A minibinder for Gossypium ethylene-responsive transcription factor ERF020-like

The target is ethylene-responsive transcription factor ERF020-like from Gossypium, possibly a single domain of it.

Target sequence: MSGFAAEERSSGETKYKGVRRRRWGKWVSEIRVPGSQERLWLGSYSTPEAAAIAHDLAFYCLRRPSSMTALNFPSMLPPYVSPNMSPKSIQRAASDAGMAVDAAHMIR

Starting binder sequence: QNYSVFDNFTPTQLIIAVQLILKTFPAYNKKAYKRLKKRLKELKKLPDPNSKEAKKRAKKLLKALKEFLKARDEAKAAAAQ

Modelled complex:
Amino acid sequence: MSGFAAEERSSGETKYKGVRRRRWGKWVSEIRVPGSQERLWLGSYSTPEAAAIAHDLAFYCLRRPSSMTALNFPSMLPPYVSPNMSPKSIQRAASDAGMAVDAAHMIR
Amino acid sequence: QNYSVFDNFTPTQLIIAVQLILKTFPAYNKKAYKRLKKRLKELKKLPDPNSKEAKKRAKKLLKALKEFLKARDEAKAAAAQ
Repeated sequence: MSGFAAEERSSGETKYKGVRRRRWGKWVSEIRVPGSQERLWLGSYSTPEAAAIAHDLAFYCLRRPSSMTALNFPSMLPPYVSPNMSPKSIQRAASDAGMAVDAAHMIR
Repeated sequence: QNYSVFDNFTPTQLIIAVQLILKTFPAYNKKAYKRLKKRLKELKKLPDPNSKEAKKRAKKLLKALKEFLKARDEAKAAAAQ
């Protein structure tokens, strides 16, 4: 467990953007839909990095940031993500990404 | 070791998992590492992750991942002796 855990971008926070800690070692990810009070649930994960990557994917699709420094882990954004994805597609893609990261962490 | 969690991954999920593994794990076996990188690159070249070709390349990537992880397990077992 080396380079990934050391790539923290948010030096002013102990947690990743958009990630909240829950009981029993779970980490949840949620994002507000721009121009609305609605929030998209992005899932619950065993690692904060998985929740952060799920958030990064949704943030990229919804906010279309001009700078990659707005992401928790810019280098981990998967291929095939598009800012034109529907909210439902964004939720599914974020969940898929977070689960893949959790799985990779579990086999270490 | 049980790597069955990857058996039902979509092509995109496999890409994410393998990218993280290649970034954070030692090679353990140079041939297995190179084969894993090759299969990842081949899948990433495709424009549509839901195509029949993408699913075919994902199966090859999964096989290479399991070979890589088997090499890791063998290296860990040898170090424990």

All structures and binding effects described here come from computation, and none has been measured.

The first mutant of the starting design, which serves as the template, is I16K + L43P. Binder I16, in helix 1, rests against target P78, A97 and A100, while binder L43, in helix 2, only grazes target Y80. The pair is computed to be strongly unfavorable, and no reliable binding arrangement emerges. Lysine brings a charge to a nonpolar patch and proline can disrupt a helix, so either could be responsible.

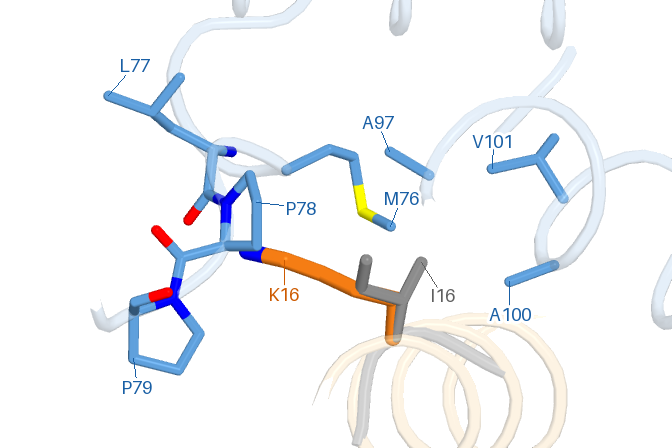
I16K laid onto the template's pose, with the old side chain gray, the new one orange and target residues, including P78, A97 and A100, blue. These views use one predicted model apiece and draw its polar contacts as dashes; the text goes by what most predictions agree on, which may be fewer bonds.

In F6M + F25Y, both substitutions fall in binder loops. F6 lies against target A103 and I107, and F25 against target I107 and R108. The mutant ranks about level with the template and is not adopted. M6 keeps A103 but loses I107, while Y25 retains the old contacts and adds a hydrogen bond to the backbone of target A104. A loss and a gain may cancel, or neither may matter much.

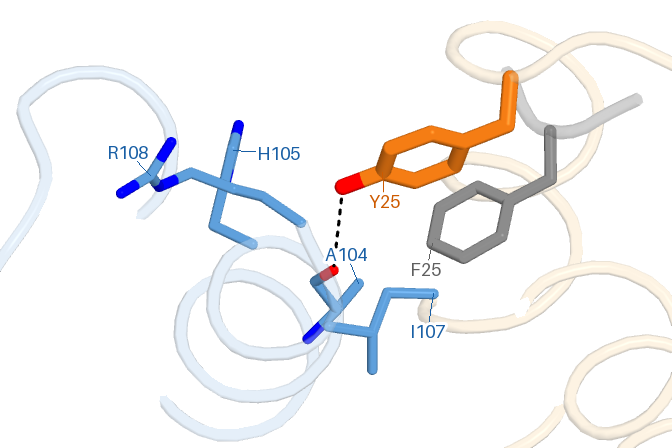
F25Y with target A104, H105, I107 and R108.

F6H + R72S alters the binder's F6, which covers target A103 and I107, and its helix 3 residue R72, which hydrogen bonds to the I107 backbone. This mutant ranks far lower, with no dependable placement on the target. Histidine is more polar than phenylalanine, and serine is probably too short to replace arginine's bond. Both may loosen the hold around I107, but their effects cannot be separated.

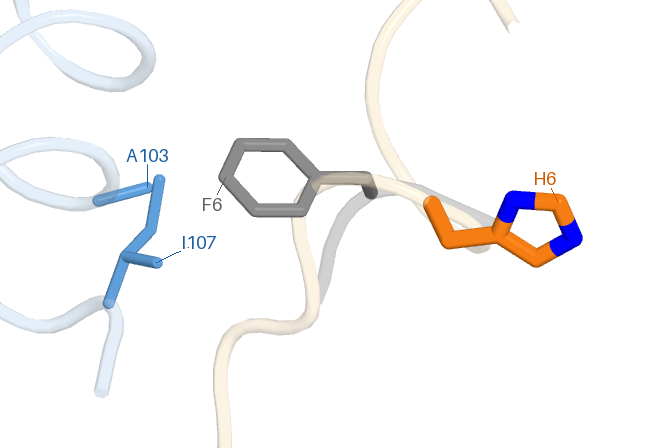
F6H with target A103 and I107.

Q13N shortens a helix 1 side chain that touches target D96 and A100 and hydrogen bonds to the D96 backbone. The substitution is computed to be unfavorable. N13 still touches D96 but loses the bond and A100, although binder K23 gains contact with target M76. The amide apparently needs glutamine's extra methylene to reach its partner.

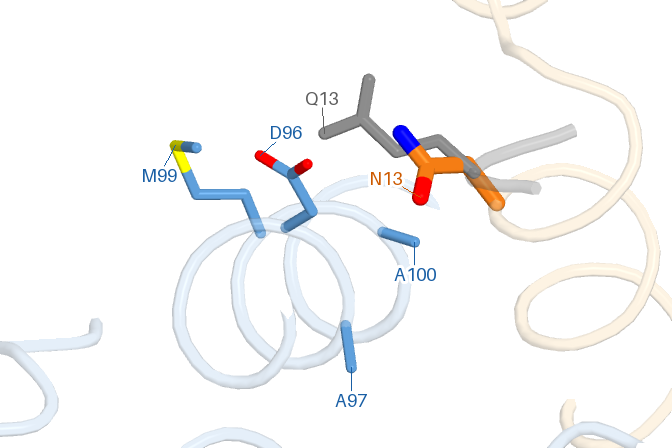
Q13N with target D96, A97, M99 and A100.

I16G + P49M replaces the isoleucine that meets target P78, A97 and A100, along with a binder loop proline that leans on target Y80. The result ranks far lower, and the binder cannot be placed with confidence. Glycine removes the side chain and tends to destabilize helices, a plausible cause, though P49M may contribute.

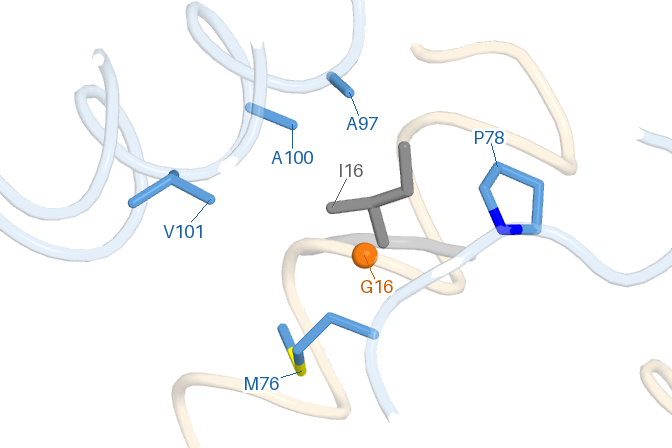
I16G with target P78, A97, A100 and V101.

F6Y + F25E changes the binder ring that sits on target A103 and I107 and the one that sits on target I107 and R108. Together they are computed to be unfavorable. Y6 keeps I107 and exchanges its packing against A103 for a hydrogen bond to that residue's backbone. E25 forms a salt bridge with R108 but leaves I107. The new polar interactions may not repay the lost nonpolar contact, since polar groups must give up water to pair.

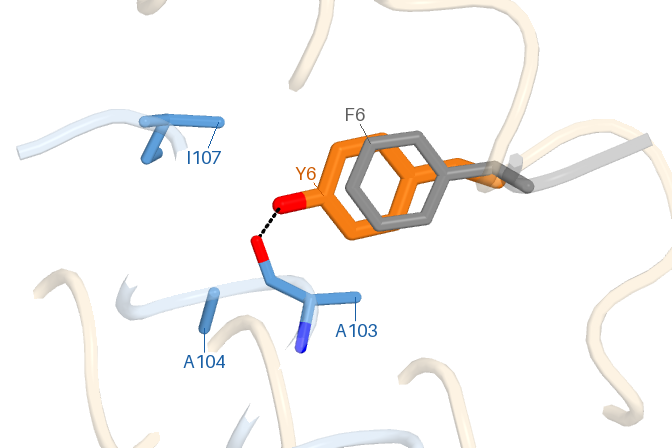
F6Y with target A103, A104 and I107.

I16N substitutes a small amide for the binder side chain lying among target P78, A97 and A100. On its own it ranks far lower and yields no trustworthy model of the complex. Asparagine is close to isoleucine in size, but these target side chains offer it no hydrogen-bond partners, so the site probably requires hydrocarbon.

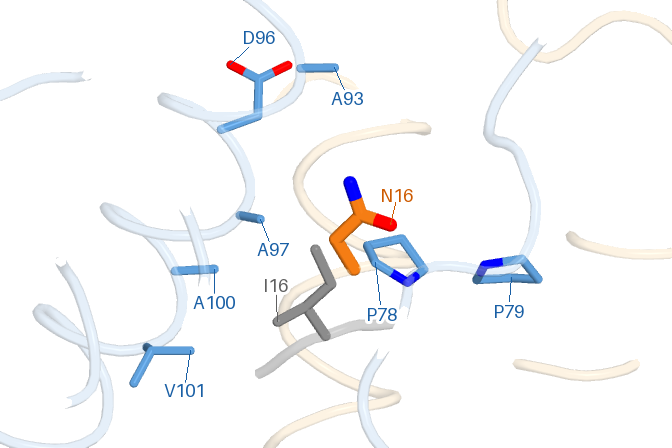
I16N with target P78, P79, A97 and A100.

F9Y adds a hydroxyl to a binder loop ring that covers target A100 and A103. The mutant ranks lower. Y9 retains only A100, and binder Q13 loses its bond to the target D96 backbone. The hydroxyl may displace the ring from the flat alanine surface and disturb its neighbor.

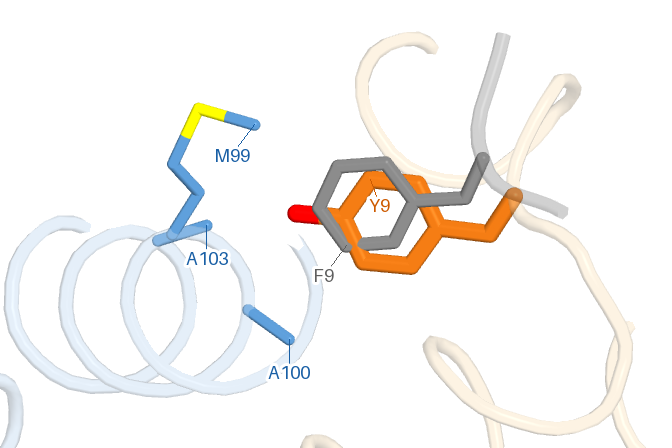
F9Y with target M99, A100 and A103.

P49Y puts an aromatic ring in place of the binder proline beside target Y80. Its computed effect is unfavorable. Y49 still meets Y80, but binder I15 no longer does, and binder Q13 leaves target A100 and bonds to D96 without engaging its backbone. The new ring seems to keep a local contact at some cost to the seating of helix 1.

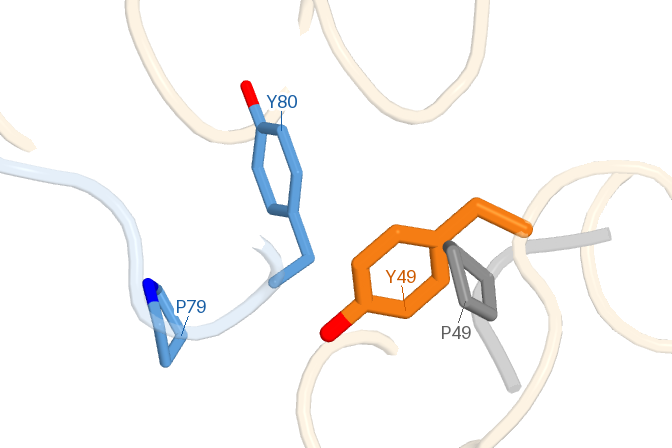
P49Y with target P79 and Y80.

I16R introduces a long, charged side chain where the binder contacts target P78, A97 and A100. It is computed to be strongly unfavorable, leaving the binding geometry uncertain. As with asparagine, the likely difficulty is a polar group in nonpolar surroundings, here compounded by charge and length.

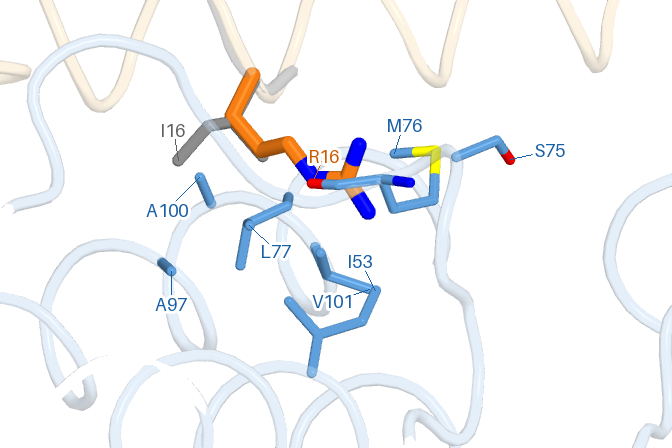
I16R laid onto the template's pose, with target M76, L77, A97, A100 and V101.

F25E + L43Y replaces the binder ring against target I107 and R108 and the leucine at the fringe of target Y80. The ranking is essentially unchanged, and the template stays. E25 touches R108, this time without a salt bridge, and Y43 remains marginal to Y80. Binder P11 gains Y80, while binder F9 loses target A103. Glutamate can evidently be tolerated at position 25, which casts suspicion on F6Y in the earlier pair without proving it responsible.

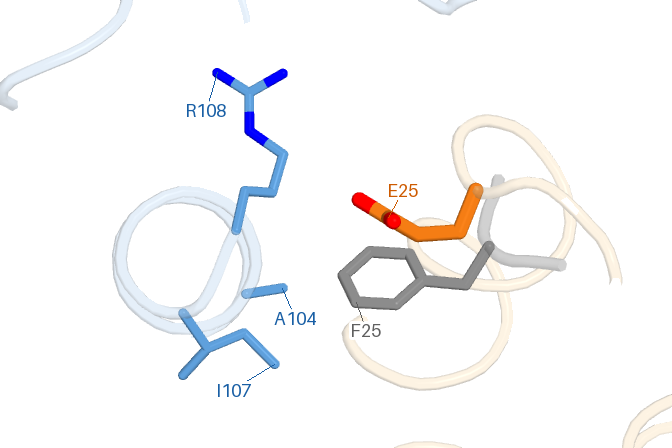
F25E with target A104, I107 and R108.

P49F exchanges the binder proline that contacts target Y80 for phenylalanine. It is computed to be roughly neutral and is not kept. F49 reaches target P79 as well as Y80, but binder I15 loses Y80 and binder Q13 loses its backbone bond to target D96. Both aromatic replacements thus disturb helix 1, and the added P79 contact may be what lets phenylalanine break even.

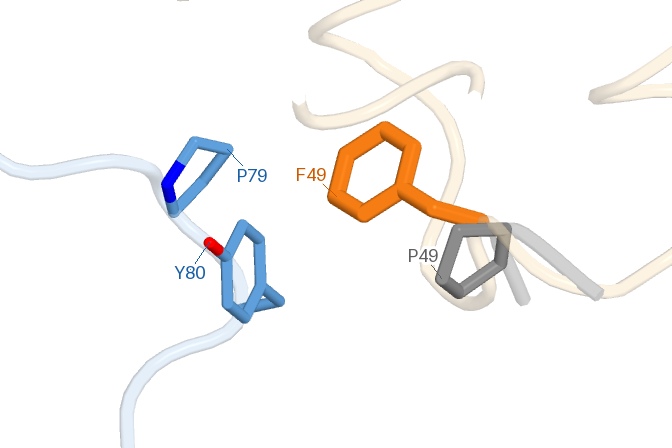
P49F with target P79 and Y80.

L69D places an acid in binder helix 3, where leucine meets target I107. This mutant ranks lower than the template. D69 hardly reaches I107, and new packing by binder R72 against that residue does not make up the difference. A short, charged side chain is probably a poor cover for isoleucine.

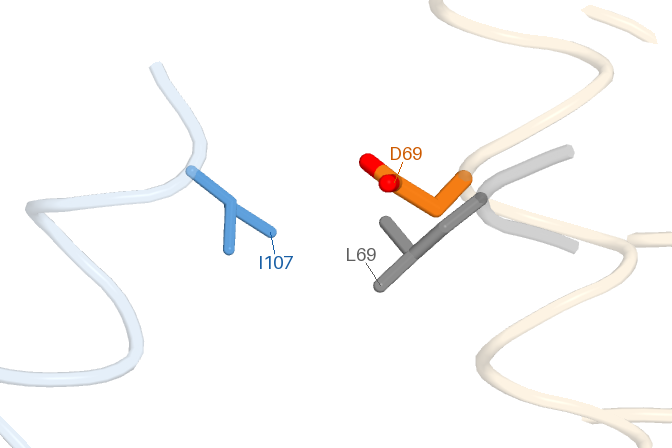
L69D with target I107.

I15M changes a branched helix 1 residue that lies against target P79 and Y80. The computed effect is unfavorable. M15 loses Y80 and only brushes P79. Because both side chains are hydrophobic, the result suggests that isoleucine's compact shape suits these rings better than a flexible chain.

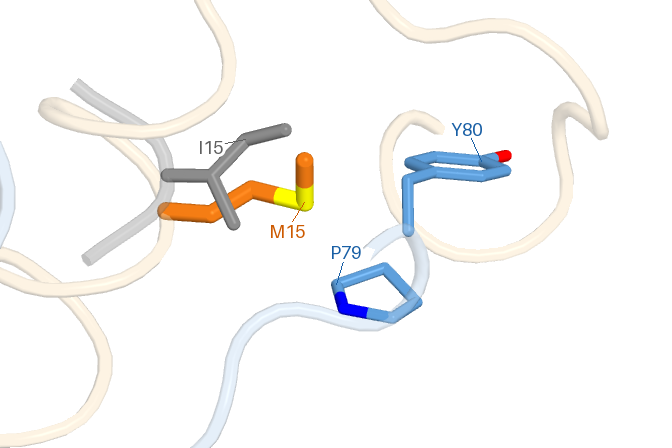
I15M with target P79 and Y80.

F25I puts a branched aliphatic side chain at the binder loop position touching target I107 and R108. It ranks higher and becomes the template. I25 keeps R108 and gives up I107, so the contacts do not explain the gain. They do suggest that an aromatic ring is dispensable here.

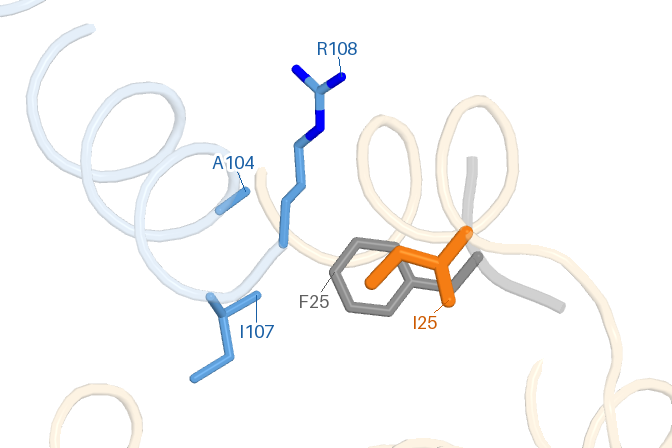
F25I with target A104, I107 and R108.

Q19Y alters a helix 1 glutamine that, in the new template, touches target M76 and hydrogen bonds to its backbone. The substitution is computed to be strongly unfavorable. Y19 loses the bond and only skims target S75 and M76. Binder L20 gains M76 but loses target H105, while binder Q13 loses target A100 and its backbone bond to target D96. The rigid ring probably cannot reproduce the amide's geometry, and the disturbance appears to spread along the helix.

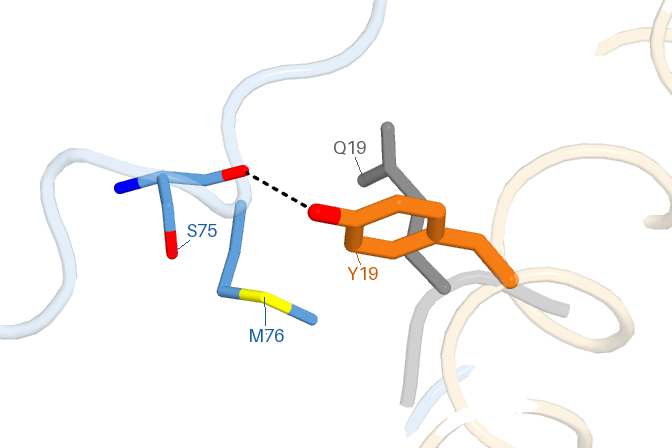
Q19Y with target S75 and M76.

Y33L + K76S changes binder residues in helices 2 and 3, neither of which has lasting contact with the target. The pair is computed to be favorable, and both substitutions join F25I in the template. L33 and S76 also make no persistent target contact, so the interface offers no explanation. An effect on the binder's own fold is possible, and neither substitution can be credited alone.

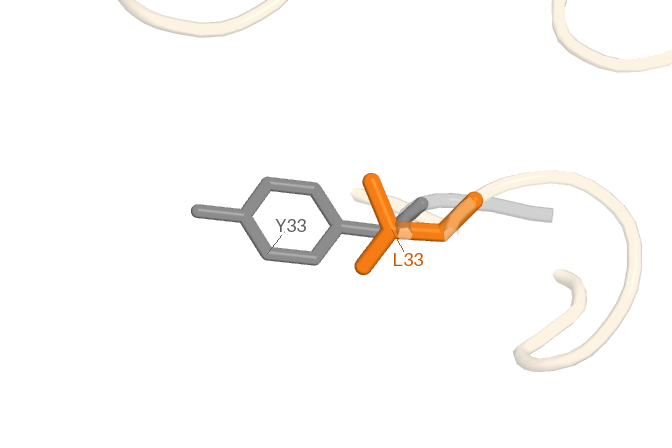
Y33L, with no target residue near enough to be drawn.

I16W enlarges the binder side chain that now contacts target P78, P79, A97 and A100. It ranks far lower. W16 keeps those partners and adds target Y80, but the binder shifts: its V5 and F9 lose target A103, and its F6 leaves target I107 for A100. Tryptophan seems too large to fit without moving everything else. With the other variants at position 16, this points to a need for both nonpolar character and moderate size.

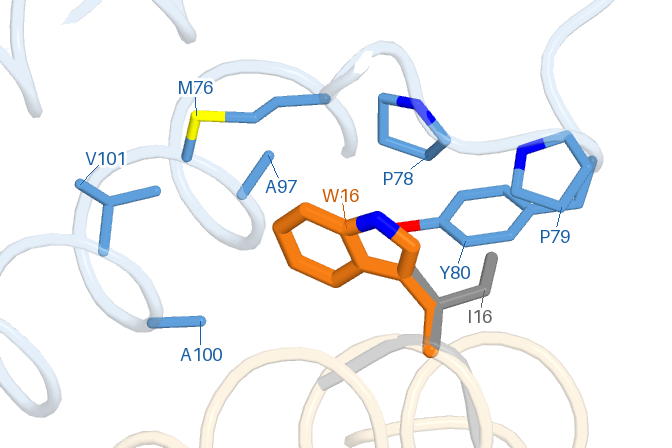
I16W with the previous binder laid onto the new pose, showing target P78, P79, Y80, A97 and A100.

L20Y replaces a helix 1 leucine that contacts target M76, V101, A104 and H105. This mutant ranks higher and is adopted. Y20 gives up M76, keeps the others and hydrogen bonds to H105. Binder I21 loses target I107, but binder F6 gains target A104, and binder Q19 and K23 gain hydrogen bonds to the target M76 backbone and S75, respectively. Tyrosine probably suits this site because its ring preserves nonpolar packing while a polar partner lies within reach.

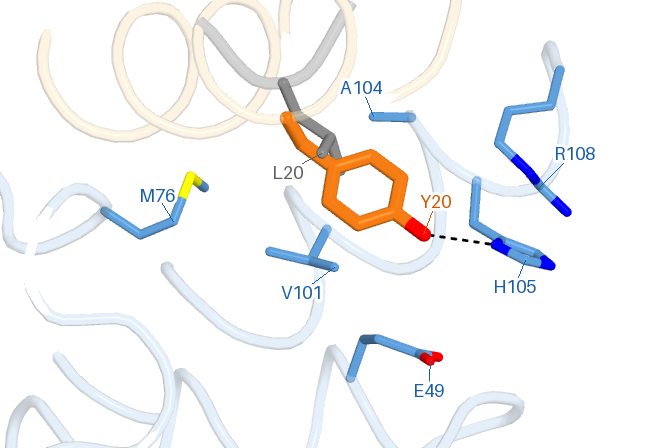
L20Y with target M76, V101, A104 and H105.

The best design overall is therefore L20Y + F25I + Y33L + K76S. It ranks far higher than the starting design, and its interface is predicted with confidence.

Final binder sequence: QNYSVFDNFTPTQLIIAVQYILKTIPAYNKKALKRLKKRLKELKKLPDPNSKEAKKRAKKLLKALKEFLKARDEASAAAAQ

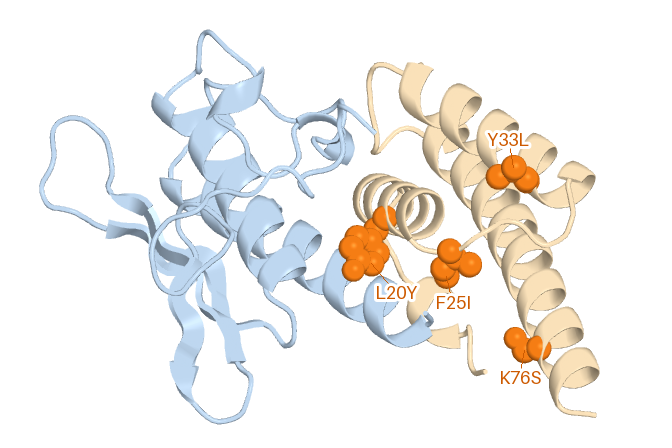
The whole final complex, with the target pale blue, the binder pale orange and the side chains that differ from the start as orange spheres.

For this target, the predictions favor a binder whose first helix lays closely fitted nonpolar side chains over a surface rich in proline and alanine. Binder position 16 is especially demanding: isoleucine suits target P78, A97 and A100, whereas polar, charged and oversized replacements all rank far lower. Binder I15 suits target P79 and Y80, and proline at binder position 49 is not bettered by aromatic rings. Binder F9, F6 and L69 provide nonpolar cover for target A100, A103 and I107, and added polarity at these positions is best avoided, although the evidence at position 6 comes only from paired substitutions.

Polar groups are favored where they reach a partner without sacrificing packing: binder Q13 at the target D96 backbone, binder Q19 at the target M76 backbone and binder Y20 at target H105. Shortening Q13 or making Q19 aromatic is predicted to weaken binding. Binder position 25, beside target R108, is more permissive, with isoleucine preferred, and L33 and S76 are worth retaining as a pair away from the interface. Above all, the predictions discourage gaining a local contact at the price of unseating the rest of the binder.